Side-chain recognition between a minibinder and a Paenibacillus helix-turn-helix protein

The target is a Paenibacillus protein containing a helix-turn-helix conjugative transposon-like domain, and the sequence used here may be just one domain of it.

Target sequence: MSDDEFMKLVELAQNKSDVEAMNAIFQYFDPDIKRLSKFIRMPKEDAIQSMKTELLEFIMKNNESLAISCFRLLYRRQLI

Starting minibinder, 79 residues: MKMSKEELVEDAVMLLSFLYGDNVDKEEIEKEADKDEEELKELLGLAAKLVIGSNDFEGEEREKKVKAAEKIIEKLKNQ

Folding the sequences together gives this model.
Amino acid sequence: MSDDEFMKLVELAQNKSDVEAMNAIFQYFDPDIKRLSKFIRMPKEDAIQSMKTELLEFIMKNNESLAISCFRLLYRRQLI
Amino acid sequence: MKMSKEELVEDAVMLLSFLYGDNVDKEEIEKEADKDEEELKELLGLAAKLVIGSNDFEGEEREKKVKAAEKIIEKLKNQ
């Protein structure tokens, strides 16, 4: 998924409350959230839910910052 | 400018501790750094986004923690 495609999903989620766009964003991050949750000593389902909530809040703060674009550039799978 | 393995672990512990306090498992993070350092860089970037998104902090505390997360994102961009 390109950076332009990702930013379009973010715009749809922010501006149109598009449920399908939000689900696509969560599906994109789901493997990384699962891996990150392994670092937390709490029930895995609780850690995953907390991280999804924080990710949603990050997306919805209208931060079309370079941080979102740069975050995607750090994923190995996106560069390949 | 290249982040060492130790720097990656310390930054990951710092960011995750902002969110989860004493529940952070440093040994698991160290294992990930040894196993797949590049994956840990990706996960560190995600952790920074979660800190920026969190509503757990306010005021000066929030400003400091968000700036720390943004600085780590900048370090990752230069890798």

The site is mostly helical. It mixes nonpolar target residues such as Phe29, Leu36, Phe39 and Phe58 with charged ones such as Asp32, Arg35 and Glu54, and includes a loop bearing Ile40, Arg41 and Met42. The binder meets it mainly with its first three helices and the loop between helices 1 and 2. All structures and effects on binding described here are computed predictions, not measurements. Each round mutates the best design so far and is judged against it.

Round 1. Predicted affinity following Asn23→Leu is essentially unchanged. This binder loop residue forms a backbone-to-backbone hydrogen bond with target Arg41, and leucine keeps it. A bond between main chains asks little of the side chain, which probably explains the tolerance. The starting design stays in place.

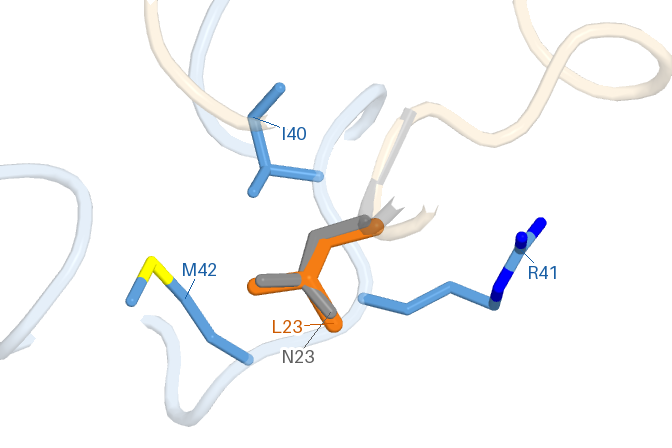
Asn23→Leu, with the old side chain in gray, the new one in orange, and target Ile40, Arg41 and Met42 in blue. These views use one predicted model apiece and draw its polar contacts as dashes; some don't hold up in repeat predictions, and the text doesn't count them.

Round 2. The Asn23→Met variant does next to nothing to modelled binding. Methionine preserves the backbone bond to target Arg41 and also rests against target Met42. The added nonpolar contact apparently counts for little, and the mutation is not kept.

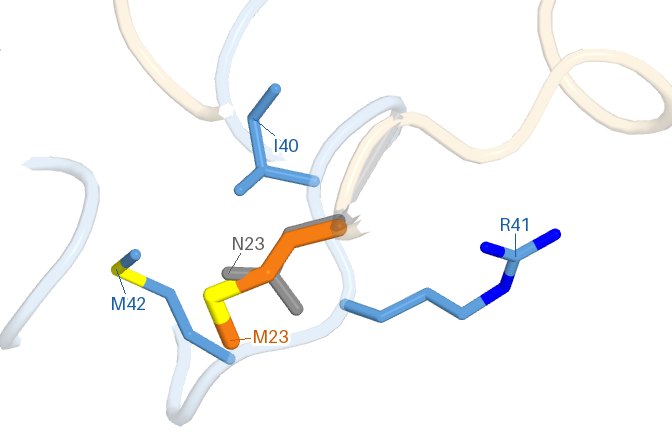
Asn23→Met beside target Ile40, Arg41 and Met42.

Round 3. The Gly53→Phe variant is expected to bind far less tightly than the best design so far. In binder helix 3, Gly53 makes a backbone hydrogen bond to target Lys61. Phenylalanine lies against target Phe58 and Cys70, but the hydrogen bond disappears and the binder shifts on the target. The likely reading is that a bulky ring cannot fit here without displacing the helix, however suitable its neighbours. Glycine stays.

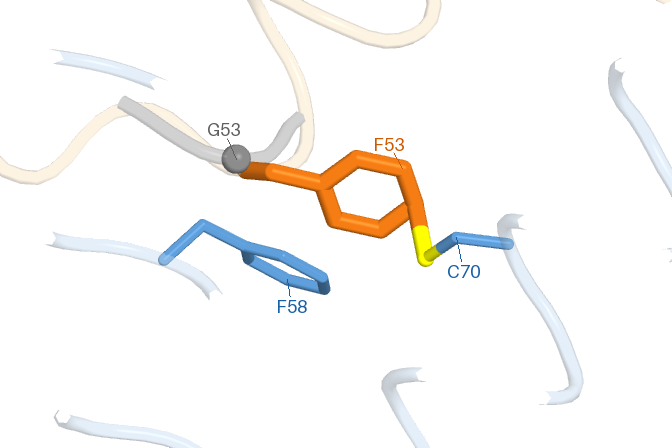
Gly53→Phe with target Phe58 and Cys70, the old binder superimposed on the new pose.

Round 4. With Glu42→Leu included, the binder is predicted to track the best design so far closely. Glu42, in helix 3, forms a salt bridge with target Arg76 but also sits near the like charge of target Asp32. Leucine gives up both and touches target Tyr75 and Leu79. The gains and losses may cancel, and glutamate is retained.

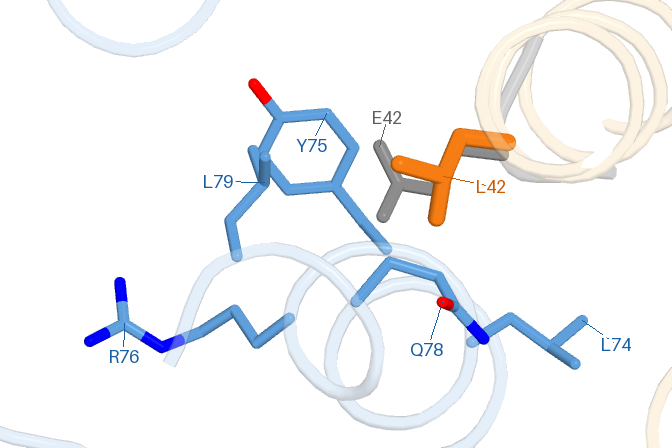
Glu42→Leu among target Leu74, Tyr75, Arg76 and Leu79.

Round 5. The Lys26→Glu variant roughly keeps its computed affinity. Either side chain at this helix 2 position only grazes target Arg41. Reversing the charge might seem a way to attract that arginine, but no salt bridge forms, and the mutation is set aside.

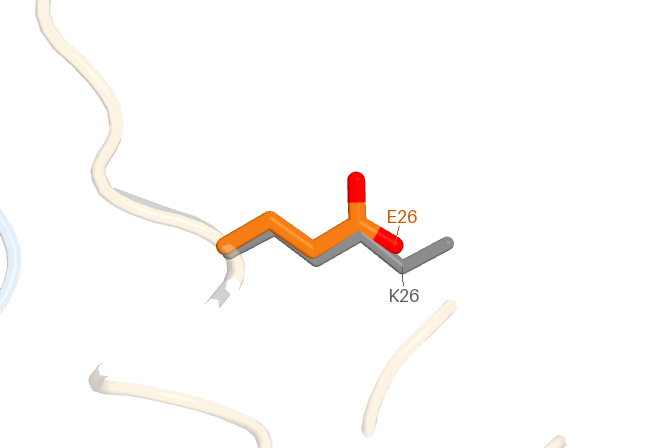
Lys26→Glu, with no target residue near enough to be drawn.

Round 6. Predicted affinity following Leu46→Lys turns out lower. From helix 3, Leu46 nestles against target Phe29, Asp32, Ile33 and Leu36. Lysine gains a salt bridge to target Asp32 and reaches Tyr28, but leaves Ile33 and Leu36 as the binder moves. An ion pair seems a poor substitute for covering this largely nonpolar patch, and leucine remains.

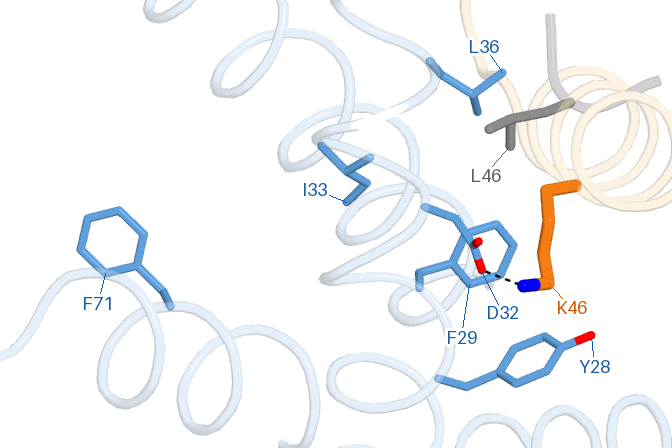
Leu46→Lys with target Tyr28, Phe29, Asp32, Ile33 and Leu36.

Round 7. The Asn23→Tyr variant has essentially no effect on predicted binding. Like methionine, tyrosine holds the main-chain bond to target Arg41 and leans on target Met42. With branched, flexible and aromatic replacements all faring alike, this loop position appears to work through its backbone. Asparagine is kept.

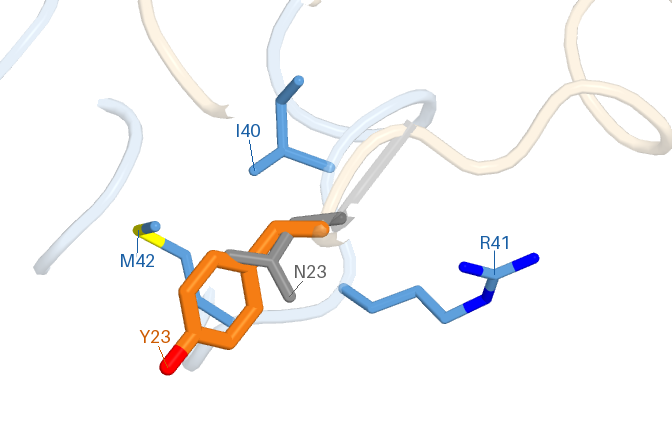
Asn23→Tyr next to target Ile40, Arg41 and Met42.

Round 8. The Asp25→Asn variant is expected to bind about as well as the best design so far. The neutral amide loses this loop residue's salt bridge to target Arg41, while still lying against the arginine and bonding backbone to backbone with target Phe39. The charge seems dispensable, though new contacts between binder Lys49 and target Cys70 could mask a small cost. The mutation is not adopted.

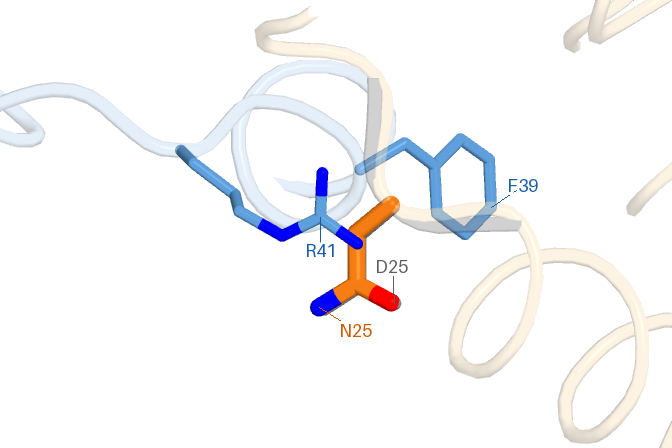
Asp25→Asn with target Phe39 and Arg41.

Round 9. Carrying Lys26→Arg, the binder is predicted to stay about level with the best design so far. The new side chain, like lysine and glutamate before it, scarcely reaches target Arg41. Indifference to either charge suggests that this position lies outside the working interface, and lysine stays.

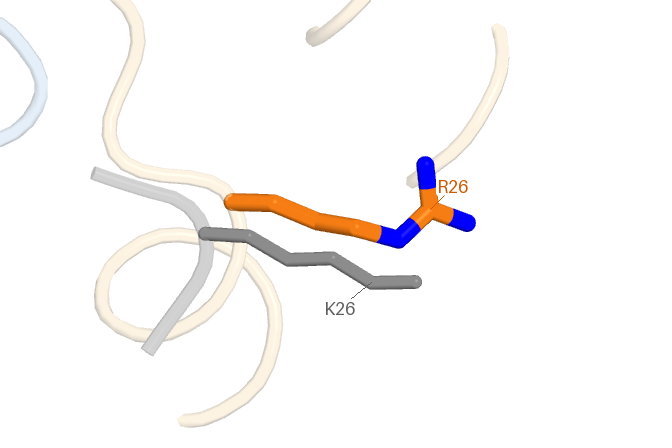
Lys26→Arg, with no target residue within drawing distance.

Round 10. The Asp56→Met variant more or less holds its modelled affinity. Asp56, in the loop after binder helix 3, lies close to the negative charge of target Glu54. Methionine removes that pairing but hardly contacts the glutamate. The repulsion may be weak to begin with, as it often is where water screens charges. The design is left as it was.

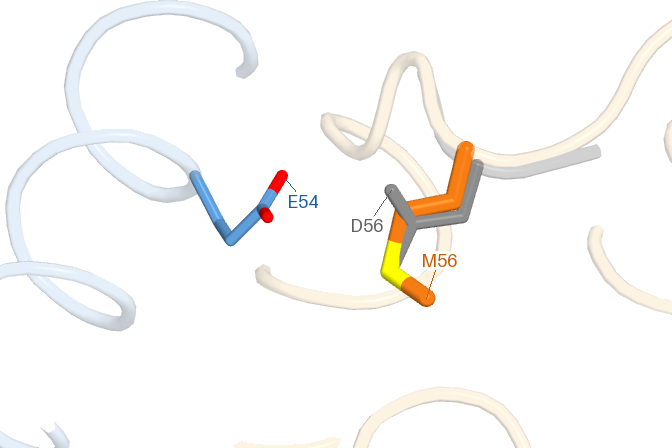
Asp56→Met near target Glu54.

Round 11. Computed affinity following Glu39→Ala comes out about the same. Glu39, in binder helix 3, forms salt bridges with target Arg35 and Arg76, and alanine can make neither. Binder Glu32 now pairs with target Arg35, which may compensate: surface charges can often exchange partners at little cost. The mutation is not carried forward.

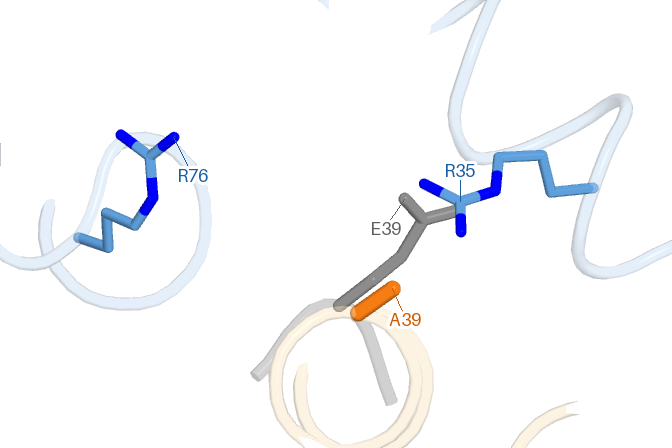
Glu39→Ala with target Arg35 and Arg76.

Round 12. The Leu40→Val variant makes little difference to predicted binding. Leu40 of binder helix 3 touches target Phe39, whereas the shorter valine has no lasting contact with the target. Other binder residues, including Leu16, Ile29 and Leu43, also surround that ring, perhaps making this contact expendable. Leucine is retained.

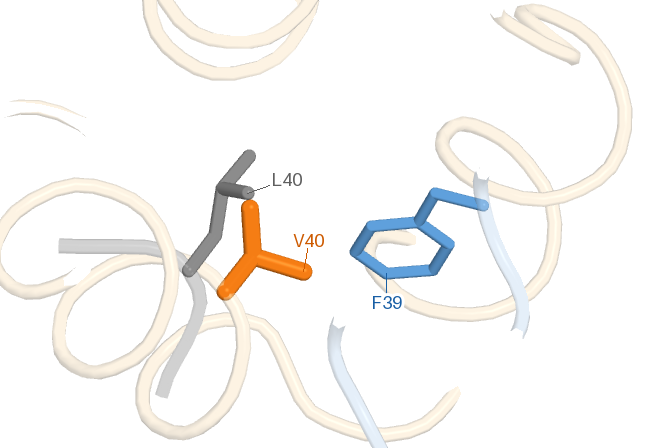
Leu40→Val beside target Phe39.

Round 13. The Val24→Lys variant is expected to bind less tightly than the best design so far. Val24 makes a backbone hydrogen bond from the binder loop to target Arg41. With lysine that bond is gone, the residue only brushes target Phe39 and Arg41, and binder Leu16 parts from target Ile40. Valine's branching restricts the backbone and may help hold the loop in a shape that fits the target. Valine stays.

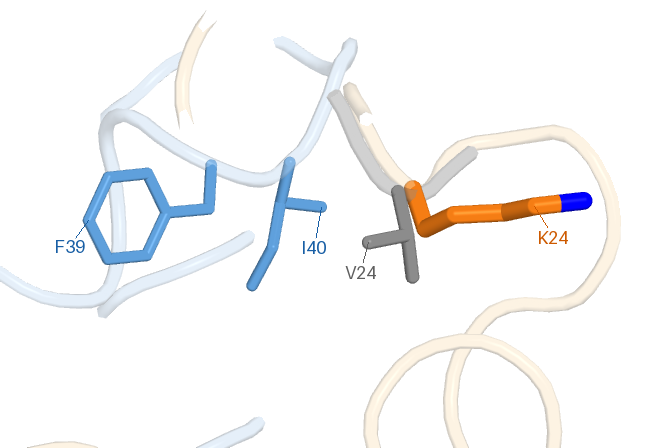
Val24→Lys with target Phe39 and Ile40.

Round 14. With Glu39→Asp in place, the binder is predicted to match the best design so far closely. The shorter acid keeps the contact and salt bridge with target Arg35 but no longer pairs with target Arg76. Together with the alanine result, this suggests that neither length nor charge matters much here. The starting design still stands.

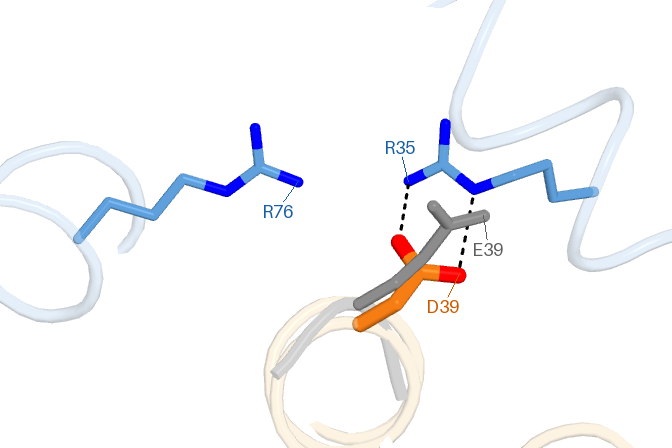
Glu39→Asp near target Arg35 and Arg76.

Round 15. The Leu16→Met variant loses predicted affinity. From helix 1, Leu16 fits against target Leu36, Phe39 and Ile40, and methionine lets go of Phe39. Both side chains are nonpolar, so leucine's branched shape is the probable advantage. Binder Leu19 also loses its contact with target Glu54, and binder Tyr20 its hydrogen bond to it, but both lapse in several neutral rounds too. Leucine is kept.

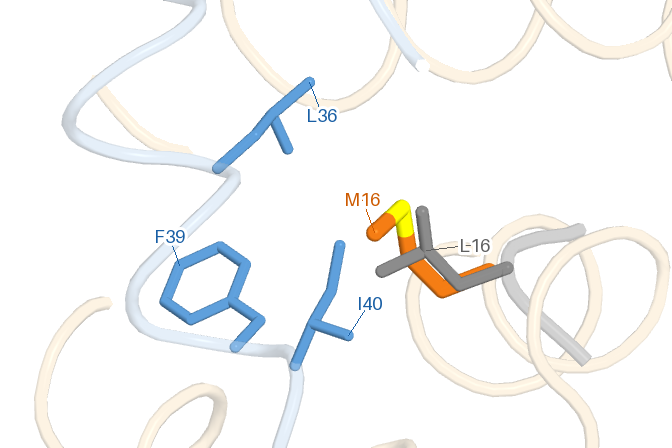
Leu16→Met against target Leu36, Phe39 and Ile40.

Round 16. Modelled affinity following Leu46→Ser turns out lower. Serine still touches target Phe29 and hydrogen-bonds to target Asp32, but falls short of Ile33 and Leu36. A long charged replacement and a small polar one have now abandoned the same target residues, which points to nonpolar packing as leucine's contribution. The mutation is dropped.

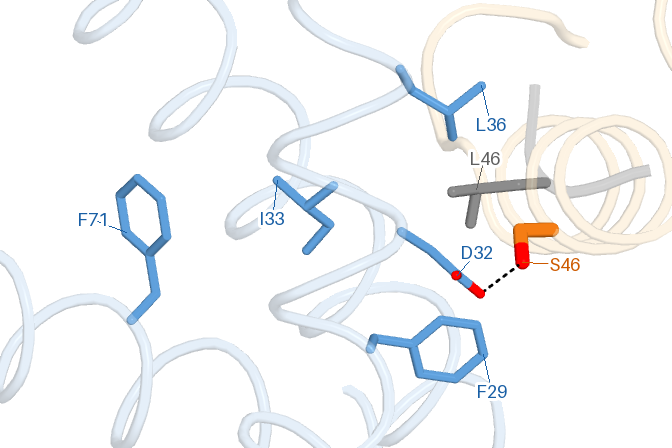
Leu46→Ser with target Phe29, Asp32, Ile33 and Leu36.

Round 17. The Lys49→Met variant improves predicted binding relative to the best design so far. Lys49, in helix 3, rests only on target Phe58. Methionine keeps that contact and extends to target Phe29, Cys70 and Leu74. Its flexible, uncharged chain can plausibly settle among these nonpolar groups without the cost of burying a charge. Elsewhere, binder Glu42 gains a salt bridge to target Arg77, and binder Leu76 meets target Leu73. This variant becomes the best design so far.

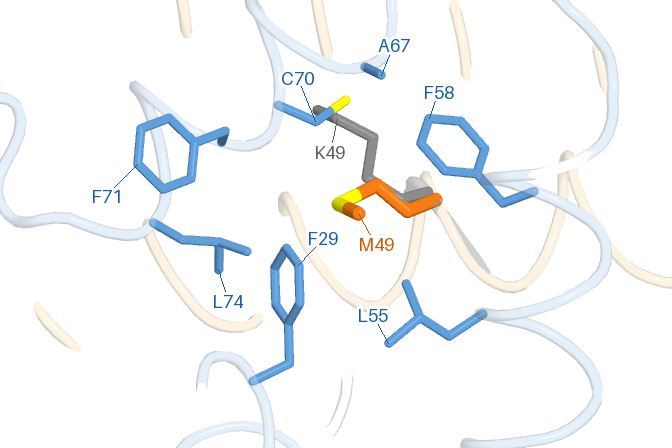
Lys49→Met among target Phe29, Phe58, Cys70 and Leu74.

Round 18. The Gly45→Thr variant, built on the Met49 design, is expected to bind more tightly than that design. Gly45 has no persistent contact with the target. Threonine, one helical turn from binder Met49, sits against target Cys70, Leu73 and Leu74. Its compact, methyl-bearing side chain probably fills space that glycine leaves empty, extending the neighbouring nonpolar contact. The mutation is kept.

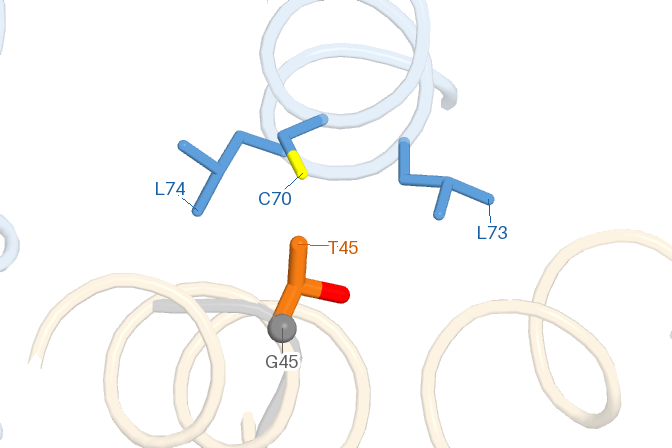
Gly45→Thr against target Cys70, Leu73 and Leu74.

The best design overall carries Gly45→Thr + Lys49→Met. It is predicted to bind far better than the starting design, and its interface is modelled with confidence.

Final sequence: MKMSKEELVEDAVMLLSFLYGDNVDKEEIEKEADKDEEELKELLTLAAMLVIGSNDFEGEEREKKVKAAEKIIEKLKNQ

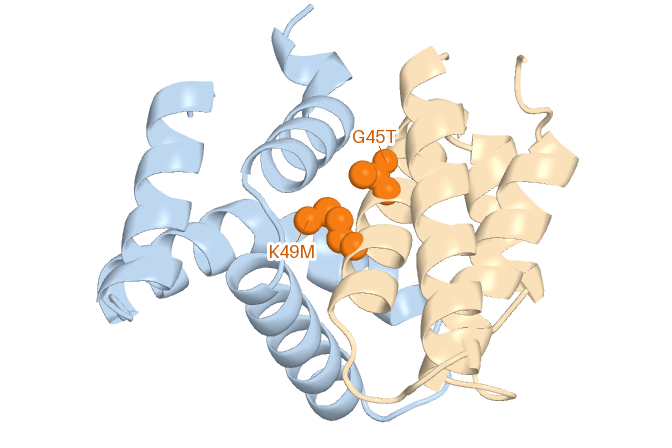
The whole final complex, with the target in pale blue, the binder in pale orange, and the side chains from Gly45→Thr + Lys49→Met as orange spheres.

Against this target, the predictions favor well-fitted nonpolar packing, especially along binder helix 3. They prefer leucine at position 46 against target Ile33 and Leu36, methionine at 49 among target Phe29, Phe58, Cys70 and Leu74, and threonine at 45 against target Cys70, Leu73 and Leu74, although threonine is tested only alongside Met49. Elsewhere on the binder they favor glycine at 53, leucine at 16 against target Phe39, and valine at 24, whose backbone bonds to target Arg41. Binder Tyr20, Leu43 and Leu50 also make broad contacts, but their preferences are untested.

The changes to avoid, by the same predictions, are a bulky ring at binder position 53, a charged or small polar residue at 46, lysine at 24 and methionine at 16. The mutations tried at binder positions 23, 25, 26, 39, 40, 42 and 56 make little computed difference, even when they remove a salt bridge or a like-charge pairing. The predictions thus favor filling the target's nonpolar surface with side chains of suitable size and shape over adjusting the charges around it.